Client: The target is a helix-turn-helix domain containing protein from Rhodanobacteraceae.

Target sequence: MNAKKNKALNQTLTAPAASPGGVNVPSSNLDAFSERMRQLVKAVGSVAEIARKCGFPESTVKNWADGGADPSRERCVLLARGTGASVLWLVTGEGPMWAADIAQAASPEQSQGLRRDDLTMALQLAAEALEGKSLPPPKHAELVTLIYELLEEGLPEAKVLRFARAAGS

Starting minibinder: SEEREERILFLKRIIKLLRKYPDEPELVEVLIRMLRRRKERSGEGMAEFYERIRREMERYEDGDVEELVRRLEEVLEELAQ

Co-folded model of the target and the binder:
Amino acid sequence: MNAKKNKALNQTLTAPAASPGGVNVPSSNLDAFSERMRQLVKAVGSVAEIARKCGFPESTVKNWADGGADPSRERCVLLARGTGASVLWLVTGEGPMWAADIAQAASPEQSQGLRRDDLTMALQLAAEALEGKSLPPPKHAELVTLIYELLEEGLPEAKVLRFARAAGS
Amino acid sequence: SEEREERILFLKRIIKLLRKYPDEPELVEVLIRMLRRRKERSGEGMAEFYERIRREMERYEDGDVEELVRRLEEVLEELAQ
Repeated sequence: MNAKKNKALNQTLTAPAASPGGVNVPSSNLDAFSERMRQLVKAVGSVAEIARKCGFPESTVKNWADGGADPSRERCVLLARGTGASVLWLVTGEGPMWAADIAQAASPEQSQGLRRDDLTMALQLAAEALEGKSLPPPKHAELVTLIYELLEEGLPEAKVLRFARAAGS
Repeated sequence: SEEREERILFLKRIIKLLRKYPDEPELVEVLIRMLRRRKERSGEGMAEFYERIRREMERYEDGDVEELVRRLEEVLEELAQ
């Protein structure tokens, strides 16, 4: 469909919602964004489902998938939050499609290094969780390792302490 | 063996966590990520073990945590034999 003519909706209503930069500046991936949007539609199930999850009109989501306009930076964030897609992938095509998969791509060097701040905290939380009890060294080391790993995954200290108390009992 | 005892200790602790906090969806998500990281850091035998446990958790991530616990207890019983 040539979107320049006879849109089903009033063109005035659509213009303010889209950045008026209708200039076809080649950002690095102009056609690639609509292709990634179509891939996202296929992965989520439908234009309607994306619209529902993200709080956008269906026509807006369809226009992005059809290459009629690119969403603003803010709308890319809302798209990502509602669907679970990576903002980086949506905007640039780089990295994994899903935000949950980014941690795997970023982790090789980090997964091999001991983080001293997390280790210090893990030792402190283990002591708090044990409340004066002692464990044989192998069991103590495994508890500290578990706490370290929970901190490494980004859990708040208070939750890690709660989990450590349950695991150590 | 040391690996068998390590697997048993790990599973017992994970089962305790899941039983204590069955309504914490963040817990299962975090454990899946932790298991993925452990697999990457481990030798072949332990990596296979962590991948097996990770797959069980992925199957029940949005499901009934009590059934996940029962499945993990079955794995624990296998290791105890």

Consultant: Every structure and binding outcome here is computed rather than measured.

Client: The first round is Phe10Lys/Lys20Phe/Tyr21Leu. Binder Phe10 grazes target Glu142, Lys20 rests on target Ala166, and Tyr21 lies against target Arg162 and Phe163. Is the set harmful or helpful?

Consultant: Very harmful, by prediction. Lys10 forms a salt bridge with target Glu142, Phe20 adds target Ala166's neighbor on the surface, Ser169, and Leu21 adds target Ala166, while binder Glu26 leaves target Leu155. These contacts don't explain so large a drop. The starting design remains the current lead.

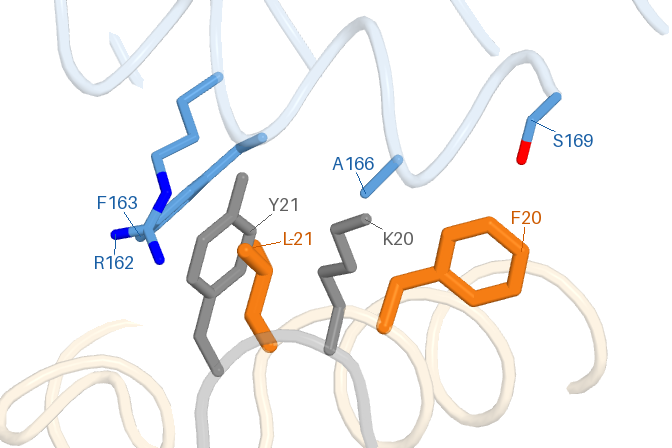
Tyr21Leu and Lys20Phe near target Arg162, Phe163, Ala166 and Ser169, with old side chains gray, new ones orange and target residues blue. Throughout, dashed lines are the polar contacts of just the one model drawn; the discussion ignores those that don't recur across predictions.

Client: In the binder's first helix, Arg13 hydrogen-bonds to the backbone of target Lys139 and touches target Glu142, Leu143 and Ala167. Tell me if Arg13Met compromises binding.

Consultant: It doesn't; predicted binding strengthens greatly. Methionine gives up the hydrogen bond but keeps the other contacts. A flexible, nonpolar chain probably suits the leucine and alanine better than a charge that must shed water to fit. This becomes the current lead.

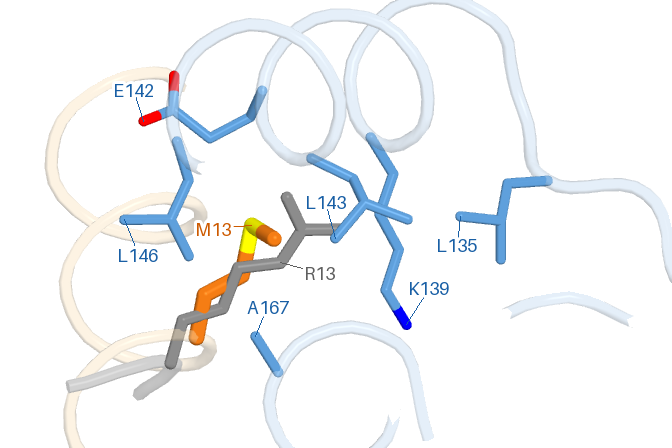
Arg13Met among target Lys139, Glu142, Leu143 and Ala167.

Client: Consider Tyr21Phe/Glu24Leu/Arg33Asp. Tyr21 touches target Arg162, Phe163 and Ala166, while Glu24 and Arg33 form salt bridges with target Arg162 and Glu153, respectively. Does this raise, lower, or preserve binding?

Consultant: It lowers predicted binding sharply, and no reliable bound arrangement emerges. Removing those salt bridges and putting an acid near target Glu153 are plausible causes, though the swaps can't be separated.

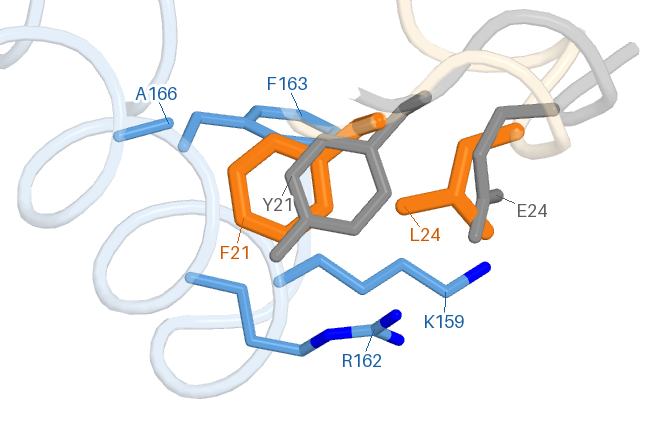
Tyr21Phe and Glu24Leu beside target Lys159, Arg162, Phe163 and Ala166.

Client: Arg38, on the binder's second helix, pairs with target Glu142 and Glu149. Estimate whether Arg38Asn improves, impairs, or maintains binding.

Consultant: It is expected to impair it. Asparagine hydrogen-bonds to target Glu149, but the salt bridges go and the binder shifts. This acidic patch seems to want arginine's reach and positive charge.

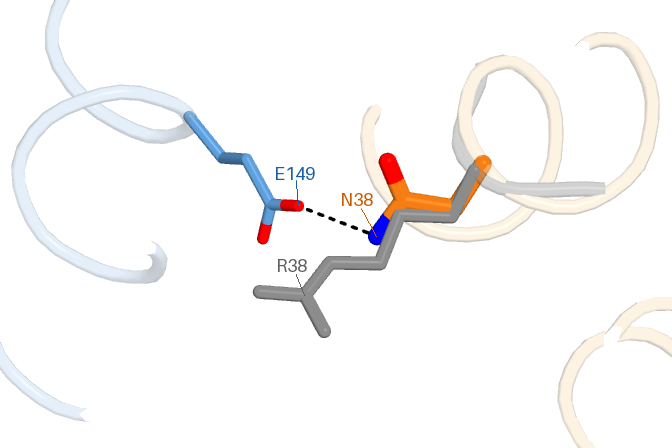
Arg38Asn near target Glu149, with the old binder overlaid on the new pose.

Client: In the current lead, Phe10 leans on target Glu142. If we make Phe10Asn, do we lose affinity?

Consultant: Yes, predicted affinity falls. Asn10 only skims that glutamate, and the binder repositions. New contacts, including a salt bridge from binder Arg41 to target Glu149, apparently don't compensate. The ring's bulk may help seat the first helix.

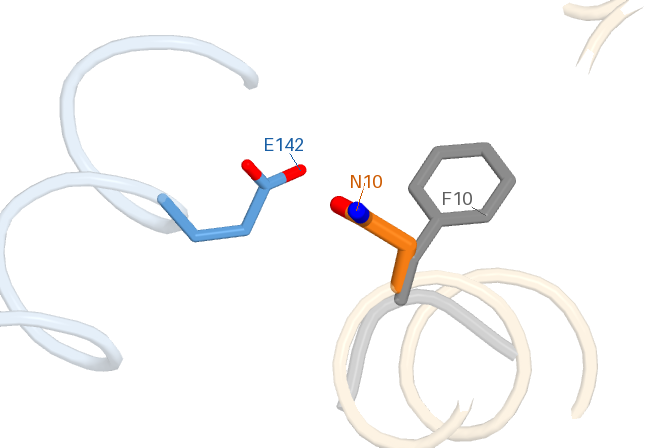
Phe10Asn near target Glu142, with the old binder overlaid on the new pose.

Client: Loop residue Tyr21 touches target Arg162, Phe163 and Ala166, Leu27 also meets that phenylalanine, and Glu40 has no lasting target contact. Is Tyr21Asn/Leu27Pro/Glu40Gln harmful or helpful?

Consultant: Harmful, in the modelled complex. Asn21 hydrogen-bonds to target Arg162 but loses target Ala166. Both it and Pro27 still touch target Phe163, and Gln40 stays free. Thinner cover over the ring, or proline straining the second helix, could be responsible.

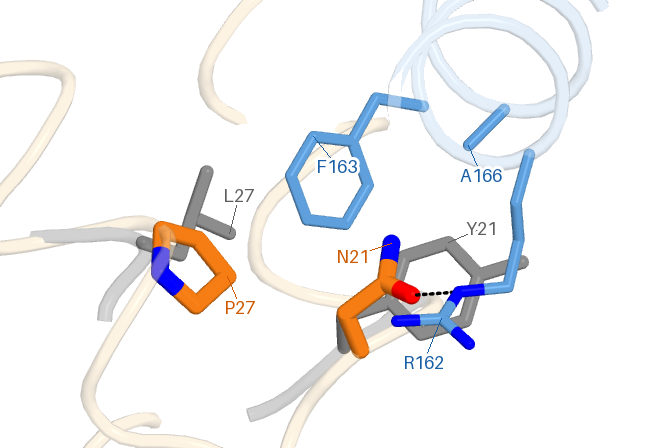
Tyr21Asn and Leu27Pro around target Arg162, Phe163 and Ala166.

Client: Tell me if Leu9Tyr/Arg33Leu/Glu40Gln compromises binding. Leu9 sits against target Pro138 and Lys139, Arg33 pairs with target Glu153, and Glu40 has no regular partner.

Consultant: Yes, predicted binding is compromised. Tyr9 trades target Pro138 for Glu142, Leu33 touches target Glu153 without a salt bridge, and Gln40 remains unengaged. The lost charge pair or the bulkier ring may be the cost.

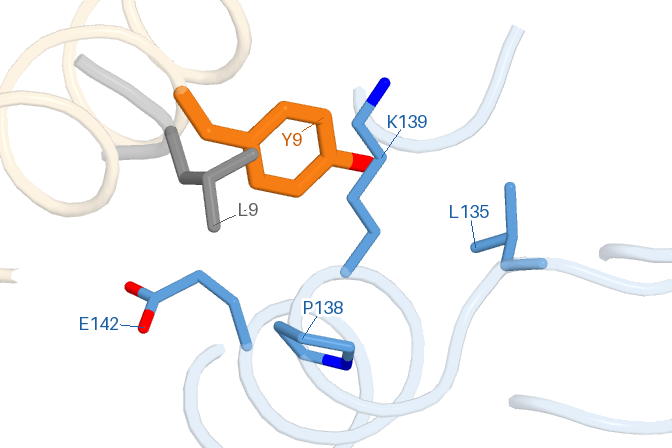
Leu9Tyr beside target Leu135, Pro138, Lys139 and Glu142.

Client: Consider Met13Lys/Glu24Gln/Arg38Glu. Met13 nestles against target Glu142, Leu143 and Ala167. Glu24 pairs with target Arg162, and Arg38 with target Glu142 and Glu149. Does binding rise, fall, or hold?

Consultant: Computed binding falls steeply, with no dependable placement of the binder. All three swaps look unfavorable: charge returns to a largely nonpolar site, a salt bridge is neutralized, and an acid faces acids. Their individual shares are unknown.

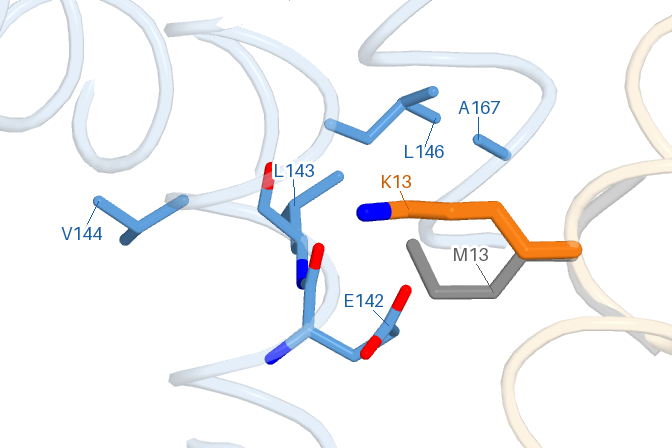
Met13Lys overlaid on the earlier pose, near target Glu142, Leu143, Leu146 and Ala167.

Client: Glu61 lies in a binder loop without any persistent target contact. Would you expect Glu61Ala to improve, impair, or maintain binding?

Consultant: It likely maintains it, going by the prediction. Alanine doesn't engage the target either, presumably because the position is too far away. The current lead still carries only Arg13Met.

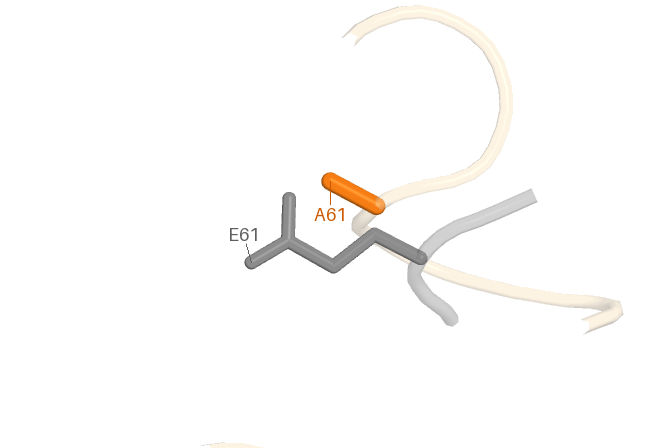
Glu61Ala, with no target residue close enough to draw.

Client: Phe10 touches target Glu142; Met13, target Glu142, Leu143 and Ala167; and Tyr21, target Arg162, Phe163 and Ala166. If we make Phe10Ile/Met13Arg/Tyr21Gly, do we lose affinity?

Consultant: Yes, predicted affinity falls a long way. Ile10 keeps its contact, and Arg13 hydrogen-bonds to the backbones of target Lys139 and Ala167, but Gly21 merely brushes target Ala166. Undoing the helpful methionine probably hurts despite those bonds, and removing the tyrosine ring may add to it.

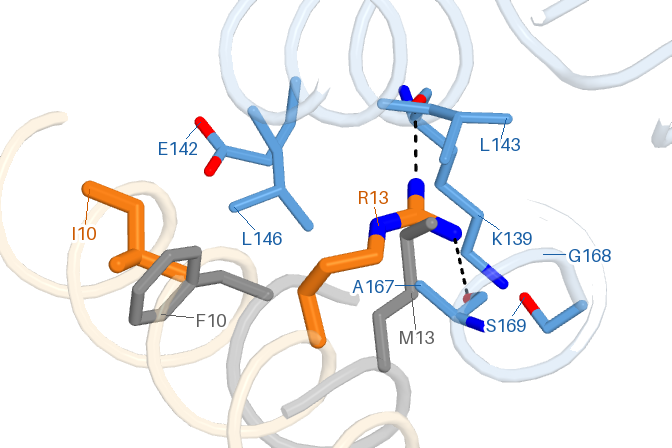
Met13Arg and Phe10Ile near target Lys139, Glu142, Leu143, Leu146 and Ala167.

Client: Lys20 ends the binder's first helix, against target Ala166. Is Lys20Asn harmful or helpful?

Consultant: Neither; it is predicted to be roughly neutral. Asparagine keeps that contact, so lysine's charge seems dispensable here. Binder Glu24 loses its salt bridge to target Arg162, perhaps offset by binder Tyr21 bonding to that arginine's backbone and Leu17 reaching target Ala167. The swap isn't kept.

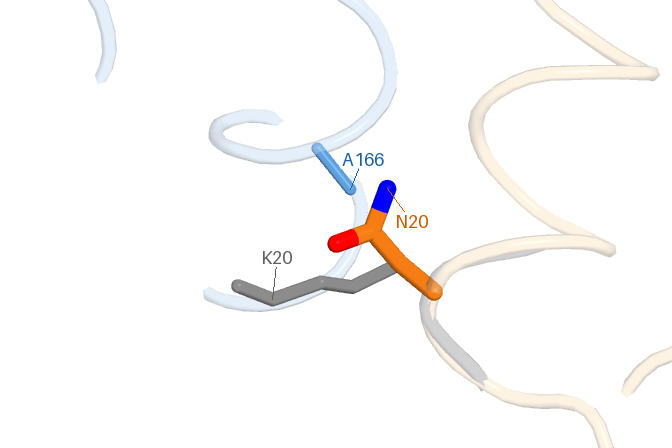
Lys20Asn beside target Ala166.

Client: Leu9, early in the same helix, rests on target Pro138 and Lys139. Tell me if Leu9Ile compromises binding.

Consultant: It doesn't; it strengthens modelled binding. Isoleucine holds those contacts and adds target Glu142, while binder Lys16 no longer sits close to the like charge of target Lys139. Branching nearer the backbone may fit this surface better. Ile9 joins Met13 in the current lead.

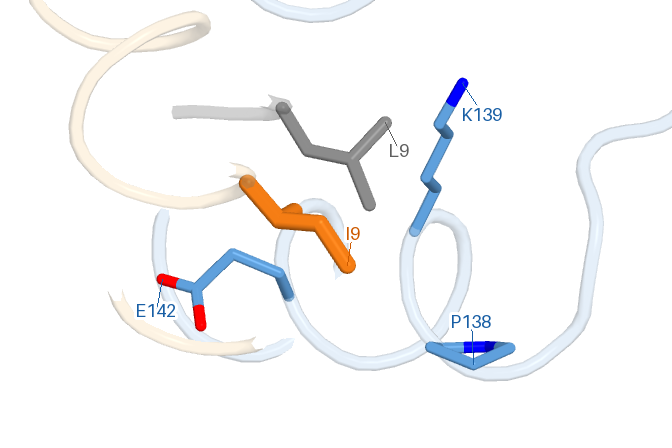
Leu9Ile against target Pro138, Lys139 and Glu142.

Client: Consider Leu17Ile/Met34Ile/Glu61Gly. Leu17 touches target Phe163, Met34 on the second helix meets target Leu146 and Glu149, and Glu61 has no stable partner. Does this raise, lower, or preserve binding?

Consultant: It raises predicted binding. Ile17 adds target Ala167, and Ile34 lies against target Glu149, Leu150 and Glu153, while binder Ile14 takes over target Leu146. Gly61 stays off the interface, and binder Arg41 loses its salt bridge to target Glu152. Better nonpolar packing is a reasonable explanation, but no single swap can claim it. All three enter the current lead.

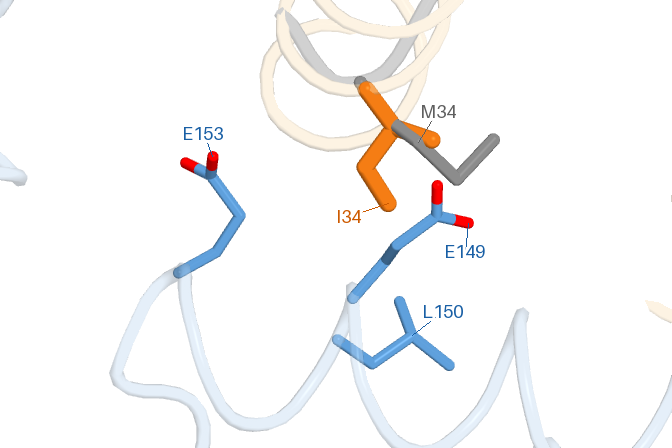
Met34Ile by target Glu149, Leu150 and Glu153, with the old binder overlaid on the new pose.

Client: Glu24 now pairs with target Lys159 and Arg162, and Arg37 with target Glu153. Arg54, on the third helix, engages target Glu49 and the Val44 backbone. Estimate the effect of Glu24Arg/Arg37Glu/Arg54Met.

Consultant: It likely impairs binding severely, as the prediction yields no trustworthy complex. The reversals would set positive against positive and negative against negative, and methionine cannot replace a salt bridge. Broken charge matching is the probable cause.

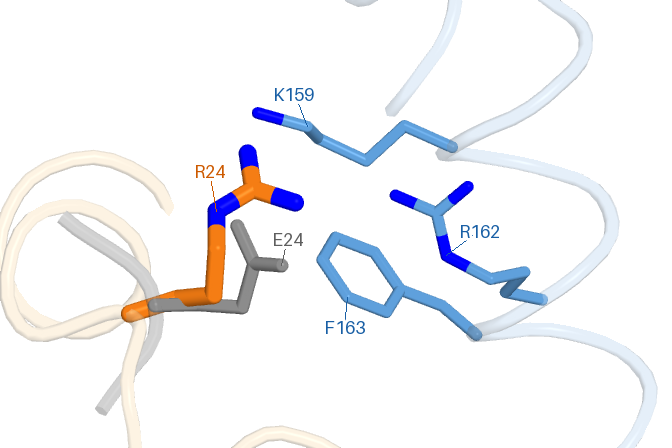
Glu24Arg overlaid on the earlier pose, near target Lys159, Arg162 and Phe163.

Client: On the second helix, Arg36 and Lys39 hydrogen-bond to the backbones of target Thr83 and Lys42, respectively. Arg36 also touches target Trp98, to which Glu40 hydrogen-bonds. If we make Arg36Phe/Lys39Glu/Glu40Asp, do we lose affinity?

Consultant: Yes, expected affinity drops heavily, and the binder finds no convincing position. Phenylalanine and glutamate side chains can't donate those hydrogen bonds to the backbone, and aspartate may be too short to reach the tryptophan. Any of these could contribute.

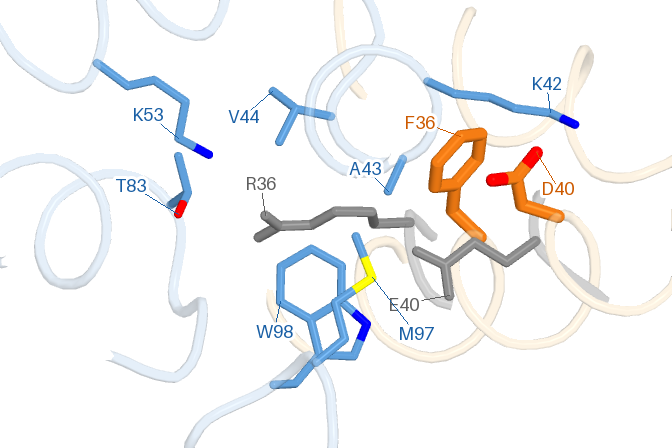
Arg36Phe and Glu40Asp overlaid on the earlier pose, near target Lys42, Thr83 and Trp98.

Client: Ile9 contacts target Pro138, Lys139 and Glu142. Is Ile9Leu harmful or helpful?

Consultant: Strongly harmful in the prediction, leaving no credible pose to inspect. The direction agrees with the earlier gain from isoleucine, but the contacts don't explain the size, since earlier designs dock with leucine here. The current lead may depend more on isoleucine's shape.

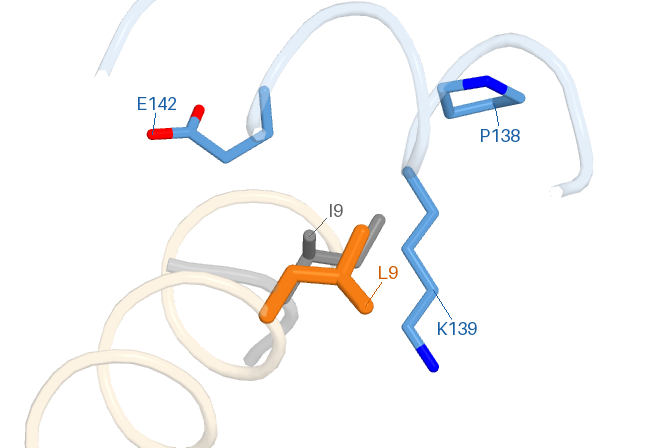
Ile9Leu overlaid on the earlier pose, near target Pro138, Lys139 and Glu142.

Client: Tyr21 now lies against target Arg162 and Phe163. Tell me if Tyr21His compromises binding.

Consultant: No, predicted binding is intact, at about the same level. Histidine keeps those contacts and hydrogen-bonds to the arginine's backbone, suggesting that a smaller polar ring can do the job. The current lead keeps tyrosine.

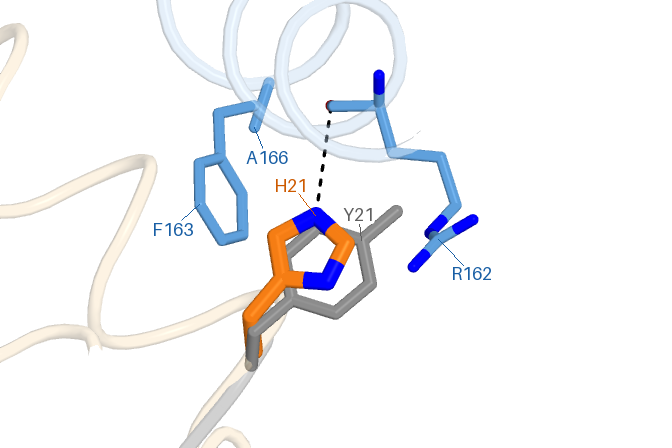
Tyr21His beside target Arg162, Phe163 and Ala166.

Client: Consider Lys16Tyr. Lys16 touches target Ala167 and hydrogen-bonds to the backbone of target Ser169, but is again near positively charged target Lys139. Does the swap raise, lower, or preserve binding?

Consultant: It lowers computed binding greatly, and the binder's placement becomes uncertain. Losing the hydrogen bond or crowding in a rigid ring may outweigh any relief from repulsion. Lysine stays.

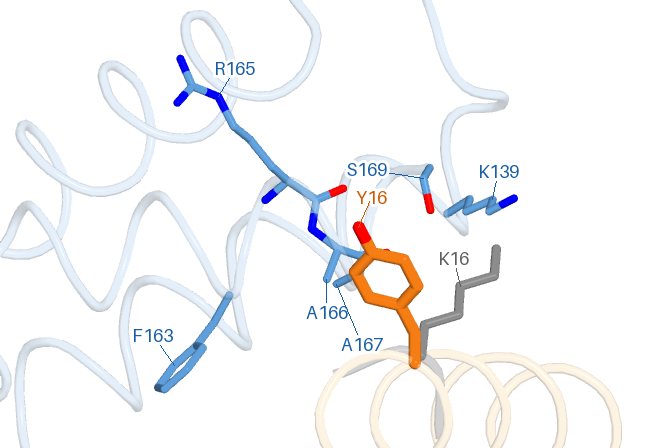
Lys16Tyr overlaid on the earlier pose, near target Lys139, Ala167 and Ser169.

Client: Which design comes out best overall?

Consultant: The one carrying Leu9Ile/Arg13Met/Leu17Ile/Met34Ile/Glu61Gly. It is predicted to bind far better than the start, with a confidently modelled interface.

Its sequence: SEEREERIIFLKMIIKILRKYPDEPELVEVLIRILRRRKERSGEGMAEFYERIRREMERYGDGDVEELVRRLEEVLEELAQ

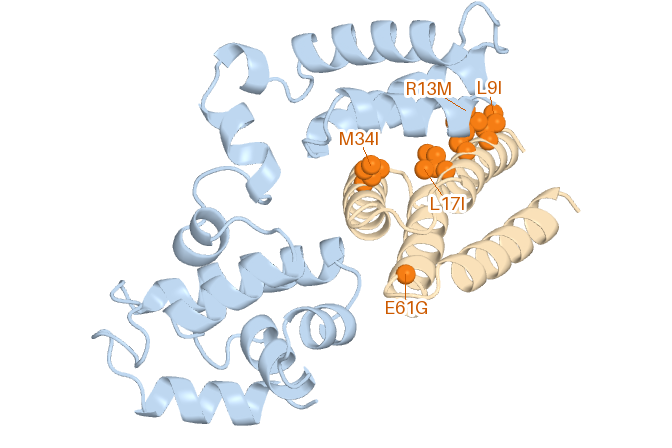
The whole final complex, target pale blue and binder pale orange, with side chains that differ from the start as orange spheres.

Client: So what does this target want from a binder?

Consultant: The predictions favor a well-fitted nonpolar center. Single swaps support binder Met13 against target Leu143 and Ala167, Ile9 against target Pro138, Lys139 and Glu142, and a bulky Phe10 beside it. Binder Ile17 and Ile34 are supported only as part of a set. At binder position 21, either tyrosine or histidine serves against target Arg162 and Phe163.

Around that center, they favor complementary charges, most clearly binder Arg38 facing target Glu142 and Glu149. Combined swaps also suggest keeping arginines at binder positions 33 and 37 for target Glu153, an acid at 24 for target Lys159 and Arg162, and the polar contacts of binder Arg36, Lys39, Glu40 and Arg54.

Binder position 20 tolerates asparagine, and 61 tolerates alanine. The predictions argue against a positive charge at binder position 13, asparagine at 10 or 38, tyrosine at 16, and charge reversals at the salt bridges. Even leucine for isoleucine at 9 is costly, so side-chain shape appears to matter along with nonpolar character.